Mutations in a minibinder against a bacterial GGDEF domain-containing protein

Target sequence: MKQELKIIKRENRELKNEIERLKELVTIDFLTQVYNRHAFSHFLKSACKEVKWTAEHMSRRQRREYFSLLLVDIDDFKKFNDKFGHLYGDKILKKVAKFLKGSVREFDIMARWGGEEFVIILQEATLGQAKKRAEIILKNAQKKLPVTFSIGIIESNPRYSATQIFKKVDRALYAAKSRGKNQIIIV

Starting minibinder: MTELDREFARGLSEIFGANEGDEAIQKALDFYQSFALRNGATEAERRRLRKYLVIAAMKFVLKARQ

Structure prediction before any mutation:
Amino acid sequence: MKQELKIIKRENRELKNEIERLKELVTIDFLTQVYNRHAFSHFLKSACKEVKWTAEHMSRRQRREYFSLLLVDIDDFKKFNDKFGHLYGDKILKKVAKFLKGSVREFDIMARWGGEEFVIILQEATLGQAKKRAEIILKNAQKKLPVTFSIGIIESNPRYSATQIFKKVDRALYAAKSRGKNQIIIV
Amino acid sequence: MTELDREFARGLSEIFGANEGDEAIQKALDFYQSFALRNGATEAERRRLRKYLVIAAMKFVLKARQ
């Protein structure tokens, strides 16, 4: 009991410090007002650590710290910029960010990873659940946006670091583009 | 999410909806401490609660900057 209070107080101080560090980082993308790459890297690394800890300390049926990672890329974005200009491309990025933000839940994490790439952590989503979510995203994009997406998906694995998971999903995204775009490839 | 997790998340939503600035974050930190202790939260549970708090706090901060 006194030991539990001491542990929880230390955790509380660490929480406060973590929040202050995150506040000091430039954590948003100016154009789209979602998290930037740096903030997302922090969240992905943290999520992978929790998956690993859970696998080391909990039975499979007790585990709650699994996630799926989506890497989303706007199809033919360079062609859109070349044809319609940089300002129109910026409008597309804003629309896409708003659209994807409306497609995630309260504790899911979304960021702009690069020029036309977005990343999403779907908390407590199996590969199958993540694929269904991505299918809805593609279908709704056809109705609401002048662009389509290519999407790579991977489920968390306690054997993989954040770097390894990202490399695998990046290869899946590349395959989606190579196979004709506007589709989902799972790892 | 467990029912414990959902109860915690609801408390965070109430705190961040009713408060501003650093006061909201401090109230959320105080809530974590009392909530985790009151519920006898296991280490696994506390790890999830802290994850939720960080995510909620950063959403709150991000929204305030817009």

All structures and binding outcomes below are computational predictions, and none has been measured.

1. The first design combined A56->I and K59->E in helix 3 of the starting binder, the initial reference. A56 had grazed target F107, and K59 had hydrogen-bonded to the backbone of target E106. Predicted binding was essentially unchanged, and the reference was kept. I56 packed against F107 and E59 formed a salt bridge with target K101, perhaps offsetting the lost hydrogen bond.

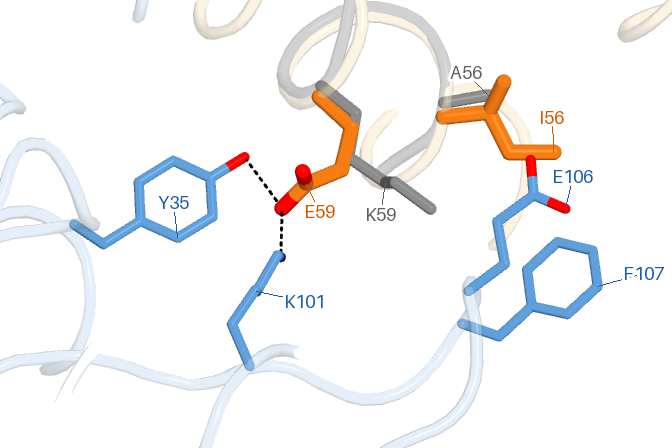
K59->E and A56->I near target K101, E106 and F107, with old side chains gray, new ones orange and target residues blue. Only one of the repeated predictions is pictured each time, with dashes for its possible hydrogen bonds; the text follows the consensus of the predictions, so the two can differ.

2. A56->V, A57->L and M58->Q were paired with Q66->D in the terminal loop. Beside A56, A57 had touched target I19, while M58 had packed against target L22, K23, Y35 and F43. Q66 had bonded to the backbone of target Q33. The calculation strongly disfavored this design and gave no reliable pose. Polar glutamine may have suited the largely hydrophobic site of M58 poorly.

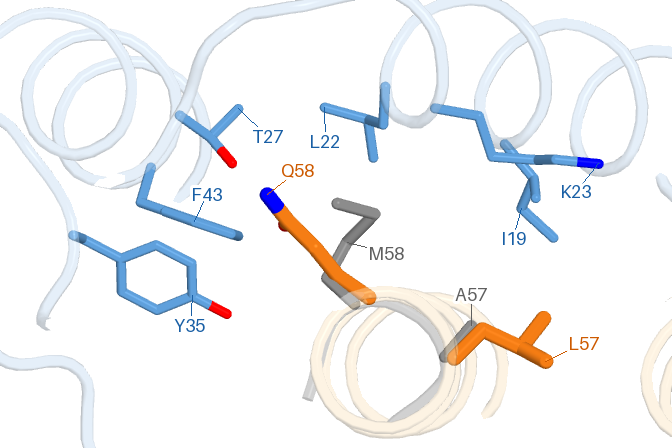
M58->Q and A57->L near target I19, L22, Y35 and F43.

3. R47->Q and R48->E replaced adjacent helix 3 arginines. R47 had formed a salt bridge with target E50 and rested on W53, and R48 had lain against target R64 and E65. The design was predicted to bind worse, with its placement uncertain. Losing the bridge and putting an acid near E65 were both plausible causes.

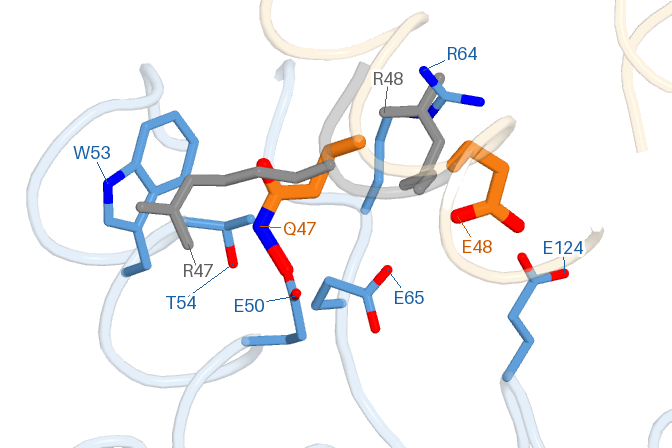
R47->Q and R48->E near target E50, W53, R64 and E65.

4. R47->S altered the same arginine, while L53->W enlarged a helix 3 residue that had touched target L15. The modelled interface deteriorated. Binder W53 reached target L15 and I19, but S47 kept only a hydrogen bond to target E50. The added packing may not have repaid the loss of arginine's charge and reach.

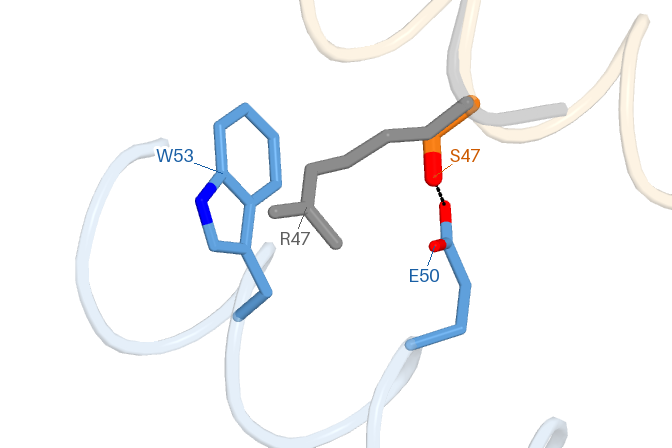
R47->S beside target E50 and W53.

5. Y32->W in helix 2 accompanied A56->S and K59->R. Y32 had hydrogen-bonded to target E11 and packed on L15, while the other two had faced target F107 and E106. The calculation favored this design, which became the reference. W32 spread across target I8, E11, N12 and L15. R59 kept the backbone bond to E106 and added a salt bridge, whereas S56 still only brushed F107. The broader ring, the new charge pair or both could have contributed.

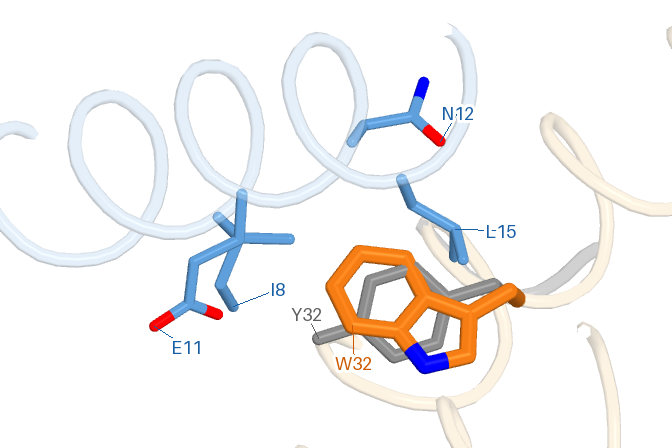
Y32->W beside target I8, E11, N12 and L15.

6. The next mutations were M1->E, L29->A and L62->P. M1, at the N-terminus, had packed on target F107 and bonded to the backbone of E124. L29 in helix 2 had covered target L15 and K16, and L62 in helix 3 had met target I28 and Y35. The modelled interaction weakened. E1 left F107, A29 retained only K16, and P62 made no lasting contact. Reduced hydrophobic packing was a likely cause, and proline may also have distorted the helix.

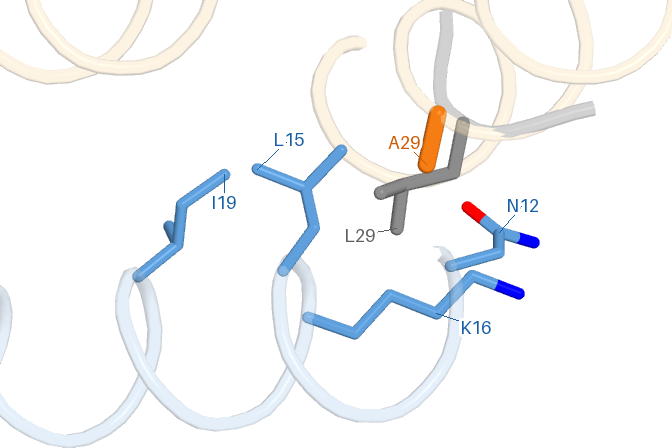
L29->A near target N12, L15, K16 and I19.

7. R46->V was combined with L62->P. R46, in helix 3, had packed on target I8 and E11 and formed a salt bridge with the latter. Binding was predicted to be much worse, and no dependable complex emerged. Because design 6 had kept a pose despite the same proline, losing R46 probably added to the damage.

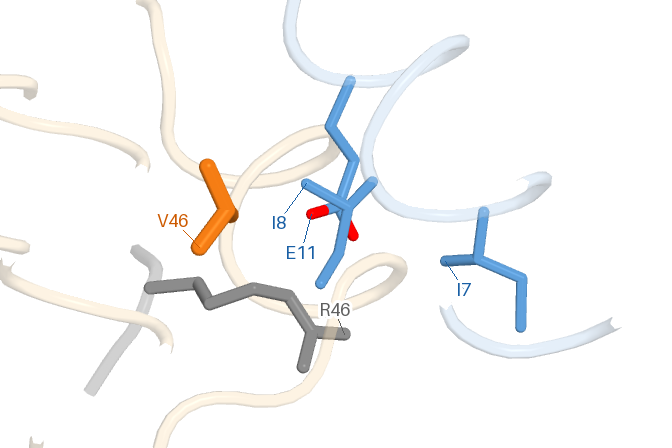
R46->V, superposed on the reference pose, near target I7, I8 and E11.

8. R50->Y and V61->Y introduced tyrosines into helix 3. R50 had paired with target E14 and E18 and touched L15, and V61 had rested on target K23. The calculation showed no clear preference, so the reference stood. Y50 hydrogen-bonded to E18 and the E14 backbone while keeping the L15 contact, and Y61 stayed on K23. The salt bridges at position 50 thus appeared replaceable.

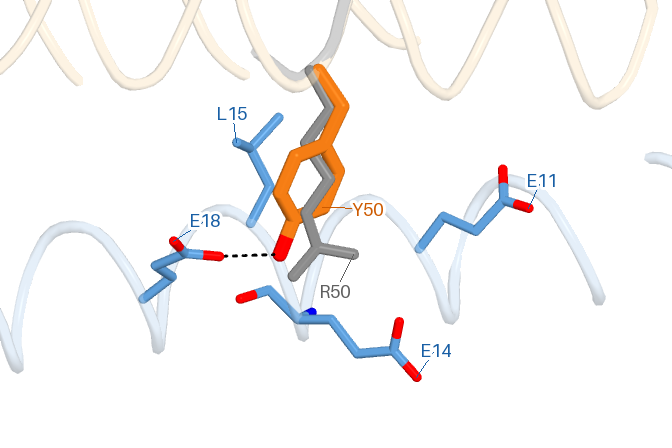
R50->Y beside target E11, E14, L15 and E18.

9. L37->M changed a helix 2 residue lying on target L5 and I8, and K51->R changed a helix 3 residue bridged to target E65. The modelled interface improved, and both were carried forward. M37 additionally reached target E4. R51 preserved the bridge, packed on target E50 and hydrogen-bonded to Q123, while binder R48 also paired with E65. Longer side chains of similar chemistry may have helped by extending existing contacts.

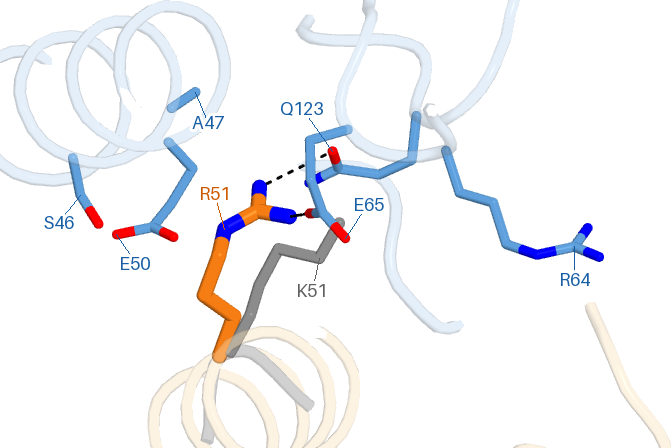
K51->R near target E50, E65 and Q123.

10. This design carried I25->E and Q33->V in helix 2, with R47->F and L62->K. I25 had packed on target I19 and K23, and binder Q33 had touched target I8 and bonded to N12. R47 and L62 had met target E50/W53 and I28/Y35, respectively. Predicted binding fell sharply, leaving no trustworthy pose. Charges at two hydrophobic contacts and the removal of two polar interactions could each have been responsible.

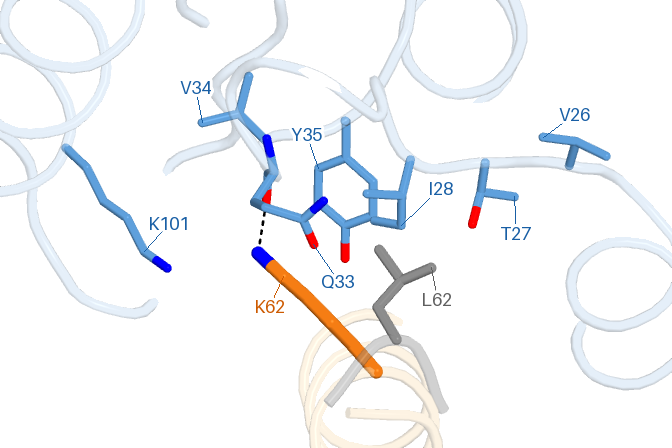
L62->K near target V26, I28 and Y35.

11. R46->K, R50->F, M58->F and V61->W all fell in helix 3. R46 had engaged target I8 and E11, R50 target L15, M58 target I19, L22 and F43, and V61 target K23. The design was heavily disfavored by the calculation and could not be placed reliably. Since tyrosines had been tolerated at 50 and 61, suspicion fell more on the rigid ring at 58 or the shorter base at 46, though neither was tested alone.

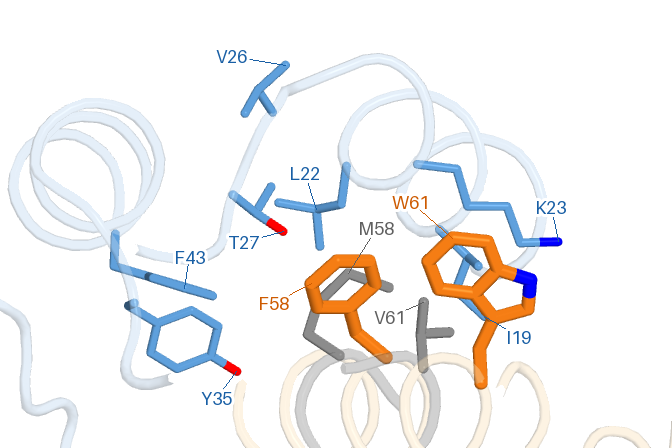
M58->F and V61->W near target L22, K23, Y35 and F43.

12. R50->Q was paired with V54->I, one turn along helix 3. R50 had by then retained only its packing on target L15, and V54 had loosely bordered target L15, E18, I19, L22 and F43. The modelled interaction grew stronger, making this the new reference. Both Q50 and I54 packed on L15. Isoleucine's extra carbon may have filled the space better, while glutamine preserved the existing contact.

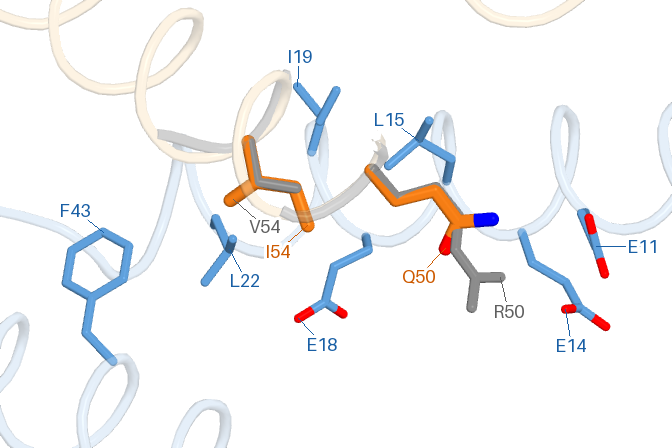
V54->I and R50->Q near target L15, E18, I19 and L22.

13. D5->N in helix 1 joined L29->W and M37->R. D5 had sat near the like-charged target E124, L29 on target L15 and K16, and M37 on target L5 and I8. The modelled interface deteriorated severely, with no credible pose. A bulky ring at 29 or a charge against the hydrophobic partners of 37 may have outweighed any relief of repulsion.

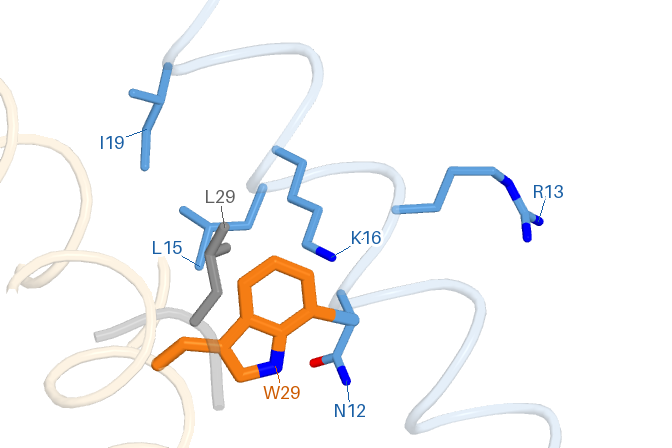
L29->W near target N12, L15, K16 and I19.

14. G17->S, Q26->E, L29->R and L49->F spanned all three helices. G17 and L49 had lacked persistent target contacts, Q26 had hydrogen-bonded to target K16, and L29 had packed on target L15 and K16. This design was predicted to bind better and replaced the reference. R29 lay along target N12, L15, K16 and I19 and hydrogen-bonded to N12, while binder D5 gained a salt bridge with target R64. Arginine's flexible stem and polar tip probably suited this mixed surface. S17, E26 and F49 made no stable contacts, although indirect effects remained possible.

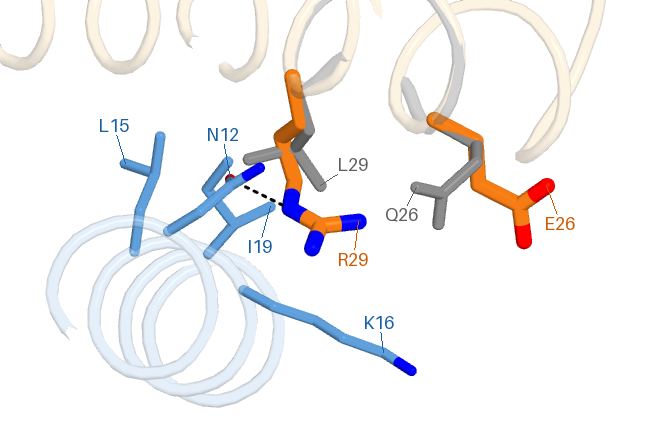
L29->R and Q26->E near target N12, L15, K16 and I19.

15. R29->Y was combined with Q50->D and Q66->R. R29 had spanned target N12 to I19, Q50 had touched target L15 and bonded to the E11 backbone, and Q66 had packed against and bonded to target Q33. The modelled interaction became far weaker, and no pose was well supported. Tyrosine may have fitted position 29 poorly, and D50 may have been repelled by target E11, E14 and E18.

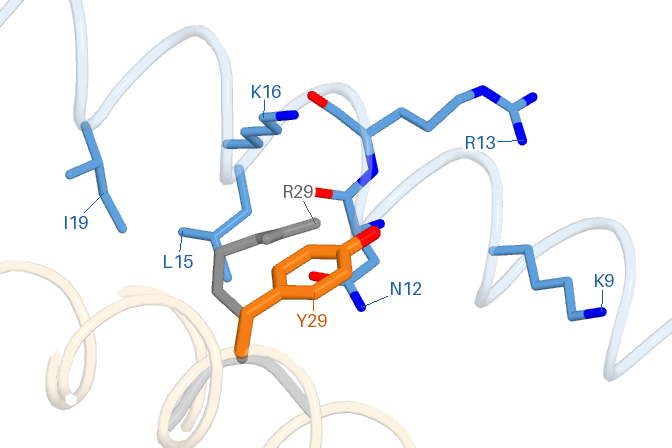
R29->Y, superposed on the reference pose, near target N12, L15, K16 and I19.

Design 14 was the best overall, with a confidently modelled interface and far better predicted binding than the start. It retained Y32->W, A56->S, K59->R, L37->M, K51->R, R50->Q, V54->I, G17->S, Q26->E, L29->R and L49->F.

Final minibinder: MTELDREFARGLSEIFSANEGDEAIEKARDFWQSFAMRNGATEAERRRFQRYLIISAMRFVLKARQ

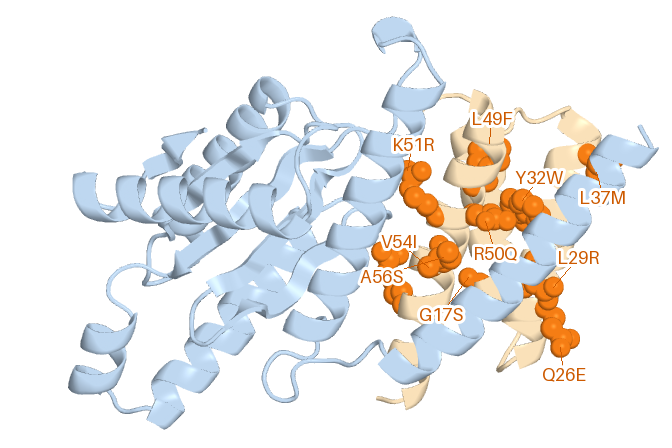
The final complex, with the target pale blue, the binder pale orange and side chains differing from the start as orange spheres.

Mutations were always grouped, so preferences at single positions remained inferences. Along the target's N-terminal helix, the predictions favored hydrophobic cover from binder M37 on L5 and I8, W32 on I8, I54 on L15 and I25 on I19. They also favored long, polar-tipped side chains, with R29 and binder Q33 bonding to target N12, and neutral Q50 beside target L15. Flexible M58 against target L22 and F43, and aliphatic L62 against target I28 and Y35, continued this surface. Binder M1, A9, Y52 and I55 covered target F107.

Near the target's acidic residues, the predictions favored binder arginines: R46 at E11, R47 at E50 and W53, R48 and R51 at E65, and R59 near E106. They disfavored designs that replaced R46 or R47, put acids at 48 or 50, or placed charges at 25, 37 or 62. The same held for designs with alanine or an aromatic ring at 29, glutamine or phenylalanine at 58, or proline at 62.